# Fitting a nanobody to YoeB

How does a binder cover an oily patch while accommodating the charged groups around it? That is the problem at this site on the putative mRNA interferase YoeB from Bacteroidota, where helices and strands present hydrophobic side chains among glutamates and lysines. All structures and binding outcomes here are computed, and none is measured.

Target sequence: MEVVYKEKALKDLLYWKKSGDLNAQHKISKLVYDIQLHPKTGLGKPEELKYELSGLWSRKIDKKNRLIYEIHKDCIHILSMLGHYSDK

Starting nanobody: QVQLQESGGGLVQAGGSLRLSCAAAGRIDSRHSMGWFRQAPGKEREFVGTMYLGSGRAYYADSVKGRFIISRDNAKNTVYLQMNSLKPEDTAVYYCAALRITIPILDLEIYWGQGTQVTVSS

Predicted complex (target, then binder):
């Protein structure tokens, strides 16, 4: 499955690259690869989101950050990878 | 270093068609994708569609799927966006993007064109 990065996901990738946080960058890499193989299971405690985020999926990057994605028939859309959907 | 030059924007009636072009200058290869984003007034820029240059496969936002078609000309390092059955809500500035996102993300390339206006009148 190929991966589509939406606007916020591209901004978040630039953030992570500038941050120099190699642990987070490696985790994001592993998560993206794992999602391509097993969109609904595997690394980072996959979770289908509810309410206003219904239809989206989450994987844990670290305590504060989640990778949010959408599963399509032939690809994965990555929406964001910075912040947590429950935080304000 | 990659430079993107867009062309083909303009004014078109609803139901009509328009074809955008994006010519790439610089090092583009099979590890890149080339595609389109758009930004309507007062809105965030949004994904429209992209083509992976290695596989030749294209992927689209749901809002344009079945109406927009991405194609390429390998000889010219150019991708096209054929926009059919245009609607007023397709009115936006359309940006070409060239991406290479290598895992791990140490090799992150994101290039944008200047944008071209598409206006769909009812």
């Amino acid at each position: 499955m190929e991966v589509v990065y939406k606007e916020k996901a591209l901004k978040d990738l630039l953030y992570w690259k500038k941050s120099g946080d190699l642990n987070a960058q490696h985790k994001i890499s592993k998560l993206v690869y794992d999602i391509q193989l097993h969109p609904k299971t595997g690394l980072g405690k996959p979770e289908e989101l509810k309410y206003e985020l219904s239809g989206l999926w989450s994987r844990k990057i670290d305590k504060k950050n989640r990778l949010i994605y959408e599963i399509h028939k032939d690809c994965i859309h990555i929406l964001s990878m910075l912040g947590h959907y429950s935080d304000k | 270093q990659v430079q993107l030059q867009e062309s083909g924007g303009g004014l078109v009636q609803a139901g009509g068609s328009l074809r955008l072009s994006c010519a790439a200058a610089g090092r583009i290869d099979s590890r890149h994708s080339m595609g389109w984003f758009r930004q309507a007034p007062g809105k965030e820029r949004e994904f429209v569609g992209t083509m992976y240059l290695g596989s030749g496969r294209a992927y689209y936002a749901d809002s344009v799927k079945g109406r927009f078609i991405i194609s390429r000309d390998n000889a010219k390092n150019t991708v096209y966006l054929q926009m059919n059955s245009l609607k007023p809500e397709d009115t936006a500035v359309y940006y070409c993007a060239a991406l290479r996102i290598t895992i791990p993300i140490l090799d992150l390339e994101i290039y944008w064109g200047q944008g071209t206006q598409v206006t769909v009148s009812s």

Numbering runs sequentially along each chain, without an antibody scheme. Each mutant is made from, and compared with, the working design, which is the best so far.

## 1. I105V

Q: The binder's CDR3 residue I105 rests against target L13 and Q25. What does shortening it to valine do?

A: Predicted affinity is about the same, and the working design stays. V105 only grazes target H26 and S29, but binder L106 picks up L13 and Q25, perhaps compensating.

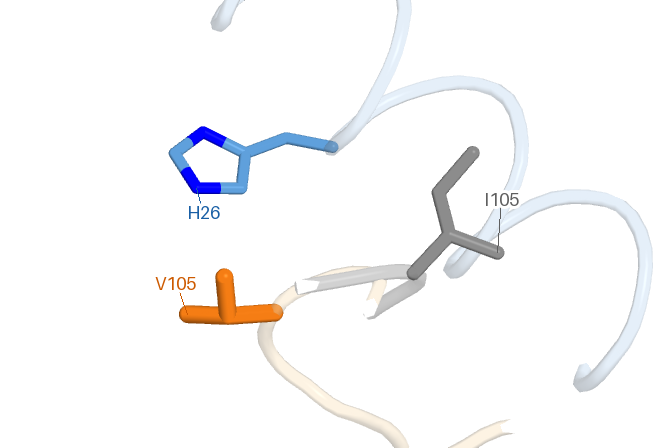
I105V near target H26, with the old binder overlaid on the new pose; in close-ups the old side chain is gray, the new one orange and target residues blue. Each close-up shows one of several predicted models, with close polar atoms joined by dashes; the text counts only contacts that most of the models share.

## 2. R31S and L106F

Q: Binder R31 in CDR1 has no lasting target contact, while L106 in CDR3 hydrogen-bonds through its backbone to target K17. How do serine and phenylalanine fare?

A: This mutant is predicted to bind more tightly and becomes the working design. F106 keeps the backbone bond and nestles among target L13, W16, K17, Q25 and I28, while S31 stays out of contact. The ring filling a largely hydrophobic hollow is the likely reason, though neither mutation is tested alone.

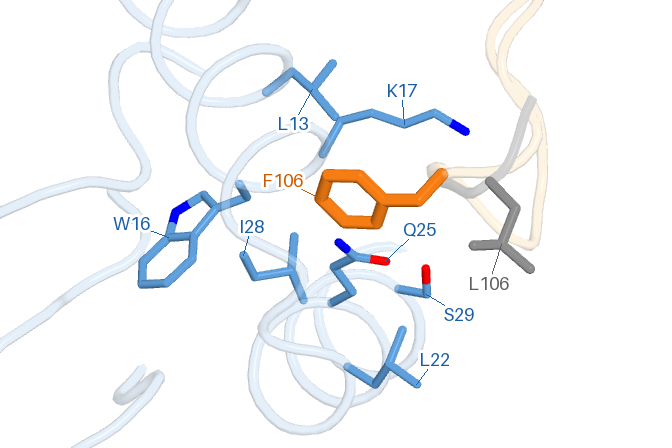
L106F among target L13, W16, K17, Q25 and I28.

## 3. S55G and F106S

Q: Binder S55 in CDR2 hydrogen-bonds to target E2, and F106 occupies that hollow. What follows from glycine and serine, respectively?

A: Predicted affinity is far lower, and both are discarded. No reliable bound arrangement emerges, so new contacts cannot be read. Losing the hydroxyl, the ring or both could be responsible.

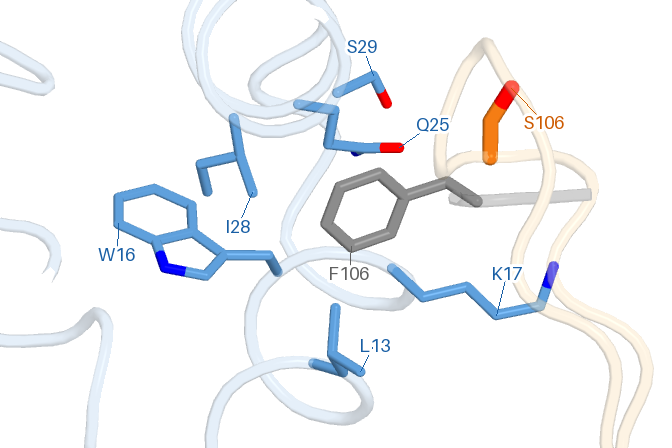
F106S with target L13, W16, K17, Q25 and I28.

## 4. L99F

Q: The binder's CDR3 residue L99 lightly brushes target L10. What does a ring do here?

A: The mutation is computed to be unfavorable and is dropped. F99 meets L10 more fully, but binder I103 loses target Y33 and I105 loses I28 and S29. Although other contacts form, the bulk may push the loop into a poorer fit.

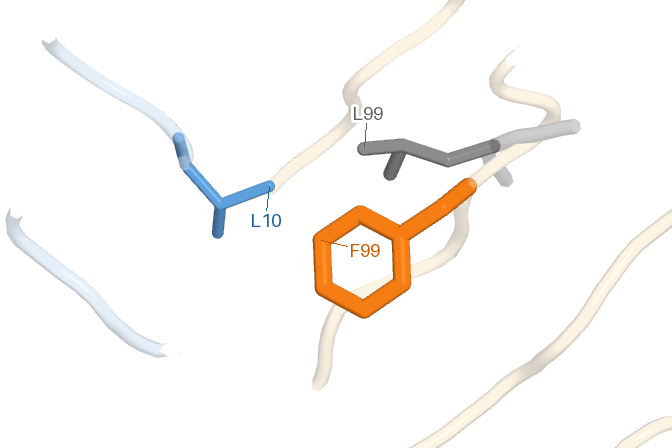
L99F beside target L10.

## 5. Y59F and F106M

Q: Binder Y59 in CDR2 lies against target V4 and hydrogen-bonds to H77, while F106 fills the hollow by W16. What if Y59 loses its hydroxyl and F106 becomes methionine?

A: The pair is predicted to bind much more weakly and is set aside. F59 touches target E2, V4, D74 and C75 without a hydrogen bond. M106 keeps the ring's partners, but binder I101 loses target Y5 and L13. Either mutation could carry the cost.

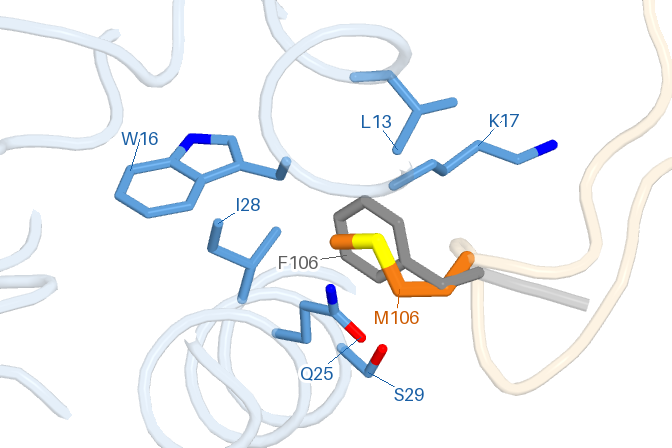
F106M among target L13, W16, K17, Q25 and I28.

## 6. G54D

Q: Binder G54 in CDR2 just reaches target E2. How does aspartate compare?

A: Predicted affinity is much lower, so glycine stays. D54 puts a negative charge near E2, and binder S55 loses its hydrogen bond to that glutamate. Repulsion is the likely cause.

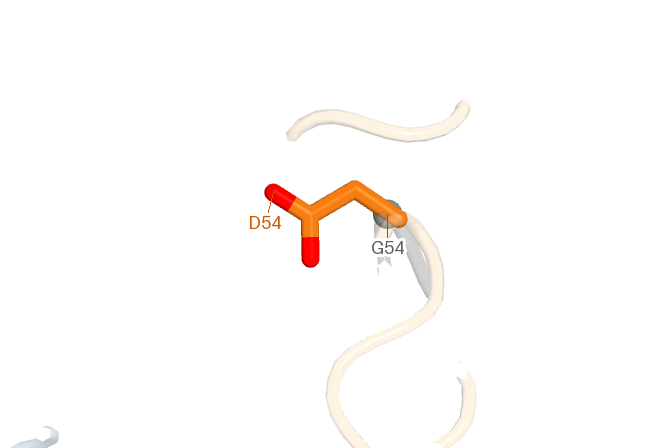
G54D, with the old binder overlaid on the new pose.

## 7. Y59W

Q: Binder Y59 contacts target V4 and H77. What happens with the larger tryptophan?

A: This mutant is predicted to bind more weakly and is not kept. W59 lies against target E2, V4 and C75, but the hydrogen bond to H77 is gone. Extra ring surface apparently cannot replace tyrosine's shape and hydroxyl.

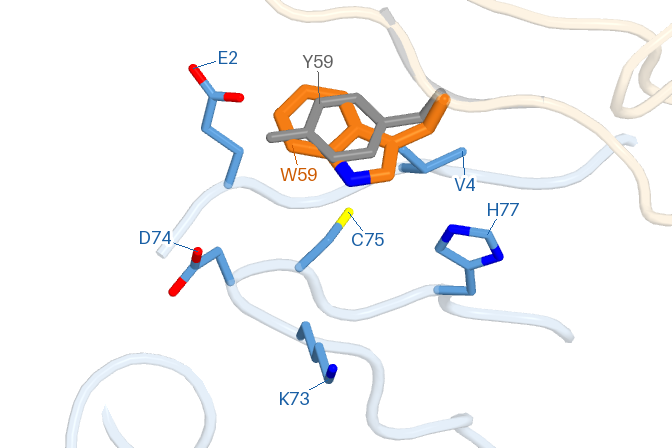
Y59W near target E2, V4, C75 and H77, with the old binder overlaid.

## 8. I101W and F106M

Q: In the binder's CDR3, I101 sits against target Y5 and L13, and F106 in the hollow by W16. How do tryptophan and methionine fare?

A: Together they are computed to be strongly unfavorable, and neither is retained. W101 leaves both partners and only skims target Q36, while M106 loses the backbone bond to K17. Tryptophan may be too large, but F106M also appears in mutant 5 and may contribute.

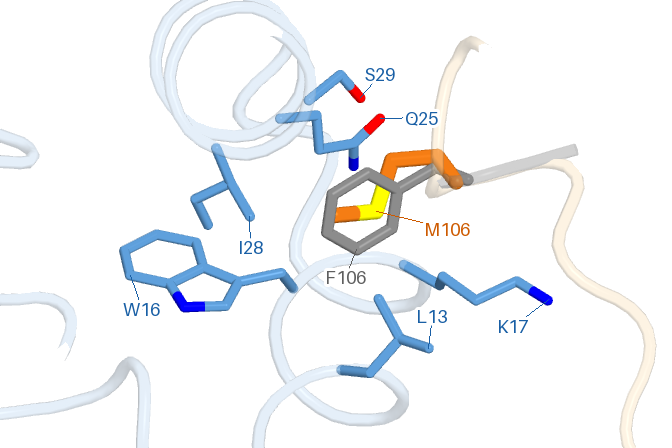
F106M with target L13, W16, K17, Q25 and I28.

## 9. I103L

Q: The binder's CDR3 residue I103 leans on target V32 and Y33. What does moving its branch point do?

A: Predicted affinity is higher, and L103 joins the working design. It settles against target S29, while binder framework residue F37 gains target K6. Leucine may seat the loop better, though the contacts do not clearly explain the gain.

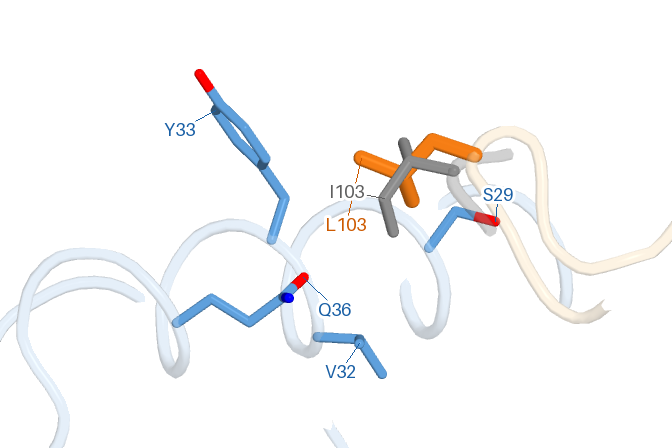
I103L beside target S29, V32, Y33 and Q36.

## 10. I101T

Q: Binder I101 touches target Y5 and L13. What about threonine, similarly branched but smaller and polar?

A: The mutant is predicted to bind more weakly, so isoleucine remains. T101 holds no persistent contact, and binder L99, L103 and L108 each lose a partner as the loop shifts. Isoleucine's hydrophobic shape probably helps seat CDR3.

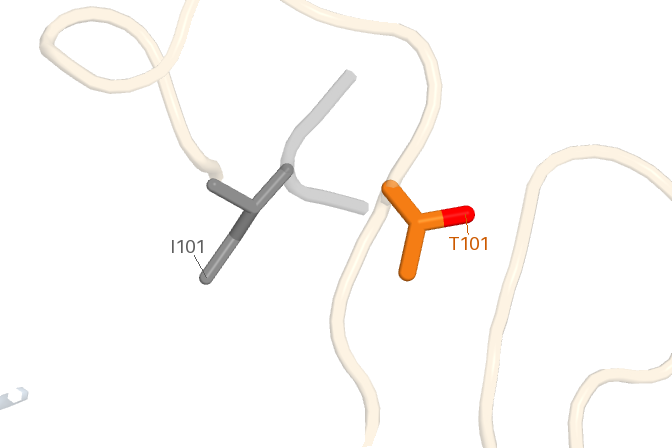
I101T, with the old binder overlaid on the new pose.

## 11. I105Y

Q: Binder I105 now has no stable target contact. What does tyrosine do there?

A: Predicted affinity hardly changes, and I105 stays. Y105 merely brushes target K17, while binder L103 gains a backbone hydrogen bond to target S29. Taken with valine, this suggests a tolerant position.

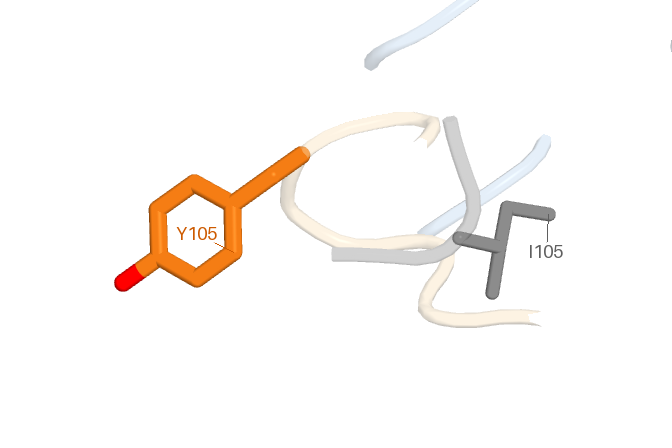
I105Y, with the old binder overlaid on the new pose.

## 12. Y59I

Q: In the current working design, binder Y59 hydrogen-bonds to target E2 and covers V4, D74 and C75. How does isoleucine compare?

A: Predicted affinity is far lower, and the mutation is dropped. I59 retains only V4, although binder R57 gains a hydrogen bond to the backbone of target D74. Again, tyrosine's combination of ring and hydroxyl seems to matter.

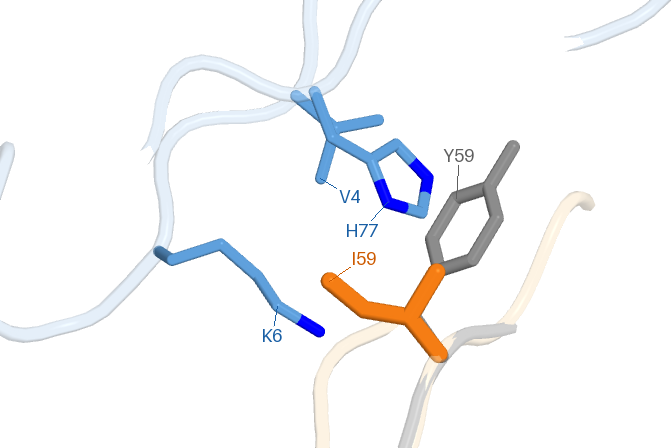
Y59I near target V4, K6 and H77, with the old binder overlaid.

## 13. I101L and I110F

Q: In the binder's CDR3, I101 meets target Y5 and L13, and I110 meets L10 and L14. What do leucine and phenylalanine bring?

A: The pair is computed to be highly unfavorable and is discarded. F110 keeps the same partners, but L101 only grazes Y5, and binder L99 and L103 lose contacts. The resemblance to I101T suggests position 101, though F110 may also disturb the loop.

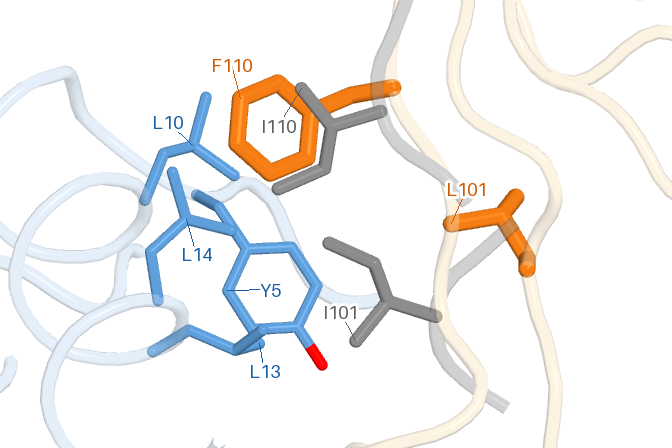
I101L and I110F with target Y5, L10, L13 and L14.

## 14. Y52W and I105L

Q: Binder Y52 in CDR2 touches target E2 and hydrogen-bonds to the backbone of V3, while I105 lacks a regular partner. What follows from tryptophan and leucine?

A: Predicted affinity is lower, so neither is kept. W52 trades the V3 bond for one to E2, and binder S55 and Y59 both lose theirs to E2. L105 just skims target K17. Disruption around E2 is plausible, but the mutations are not separated.

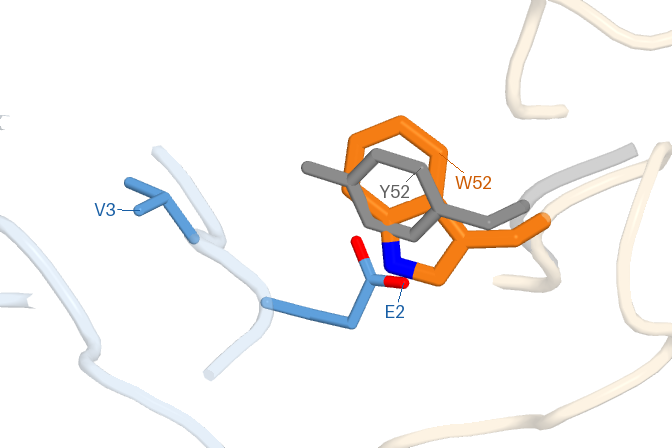
Y52W beside target E2 and V3.

## 15. Y52F and L108I

Q: Binder Y52 contacts target E2 and V3, and L108 in CDR3 lies on L13, L14 and K17. How do phenylalanine and isoleucine fare?

A: This mutant is predicted to bind more tightly and becomes the working design. F52 gives up the V3 hydrogen bond and rests against E2 and V4, while I108 keeps the two leucines and releases K17. Both shift toward nonpolar contact, and either could explain the gain.

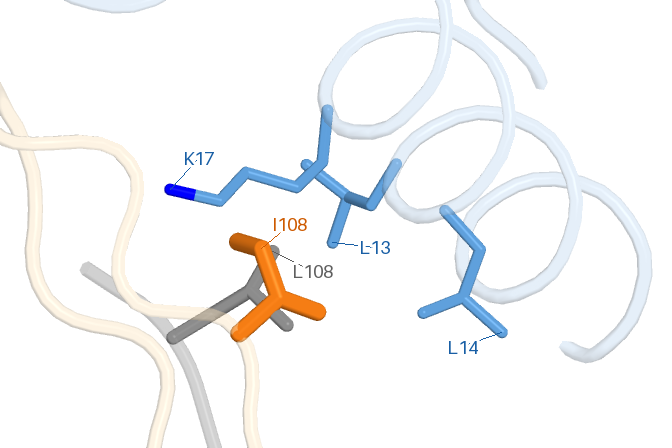
L108I beside target L13, L14 and K17.

## 16. R57H and Y59G

Q: In the binder's CDR2, R57 lightly touches target E2, while Y59 bonds to E2 and covers V4, D74 and C75. What do histidine and glycine do?

A: The combination is computed to be unfavorable and is not carried forward. G59 only brushes target H77, while H57 hydrogen-bonds to E2. That bond may partly offset the missing tyrosine, since the predicted loss is smaller than with Y59I.

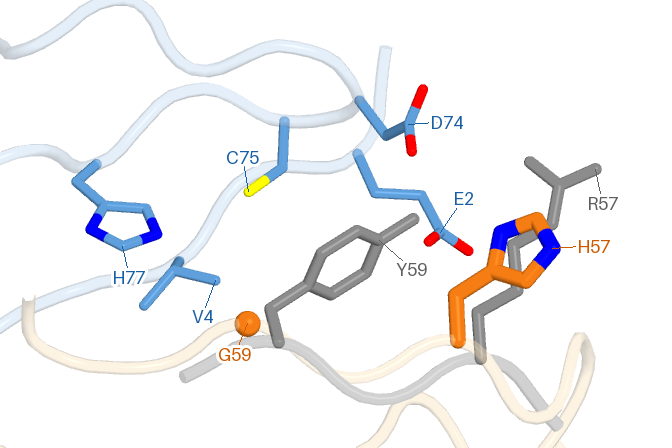
R57H and Y59G near target E2, V4, D74, C75 and H77.

## 17. F52M

Q: Binder F52 rests against target E2 and V4. What does flexible methionine do?

A: Predicted affinity is essentially unchanged, and F52 stays. M52 keeps E2 but loses V4, suggesting that a ring is optional here.

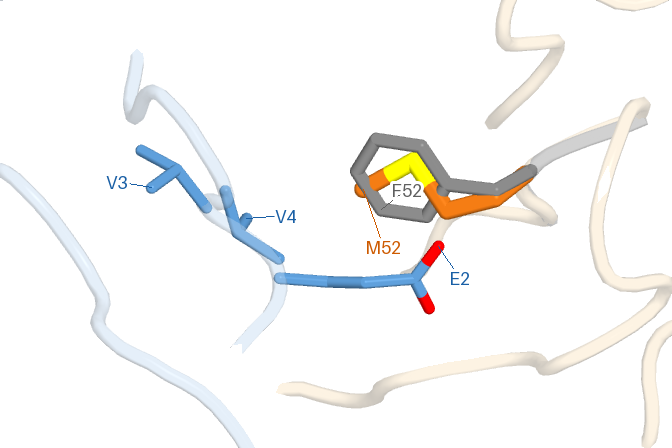
F52M beside target E2, V3 and V4.

## What this target wants

The best design is mutant 15, carrying R31S, Y52F, I103L, L106F and L108I. It is predicted to bind far more tightly than the start, with a confidently modelled interface.

Final nanobody: QVQLQESGGGLVQAGGSLRLSCAAAGRIDSSHSMGWFRQAPGKEREFVGTMFLGSGRAYYADSVKGRFIISRDNAKNTVYLQMNSLKPEDTAVYYCAALRITLPIFDIEIYWGQGTQVTVSS

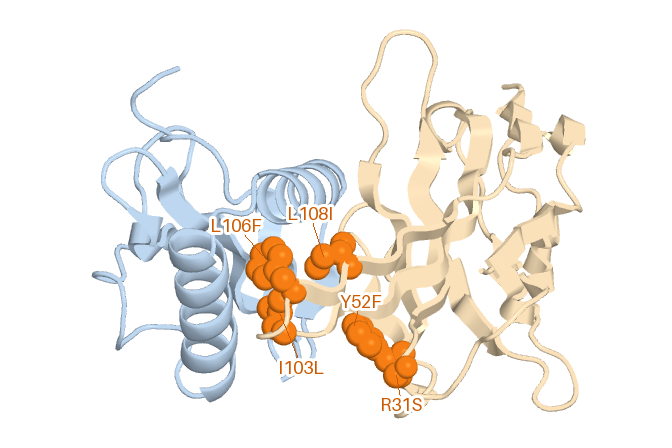
The final complex, with target in pale blue, binder in pale orange and changed side chains as orange spheres.

On the target's helical face, the predictions favor a closely fitted hydrophobic CDR3: phenylalanine at 106 in the hollow by W16, isoleucine at 101 against Y5 and L13, and leucine at 103 against S29 and V32. Aliphatic binder residues 99, 108 and 110 cover target L10, L13 and L14, while position 105 tolerates varied sizes.

Around target E2 and V4, they favor tyrosine at binder position 59, serine at 55 as a hydrogen-bond partner, and phenylalanine or methionine at 52. Binder framework residues F37, F47 and W112 add nonpolar contact, and R45 forms a salt bridge with target E7, though none of these is varied.

The predictions argue against negative charge near target E2, a ring at binder position 99, and replacing Y59 or I101. Every mutant that replaces F106 also has lower predicted affinity, although each carries a second mutation.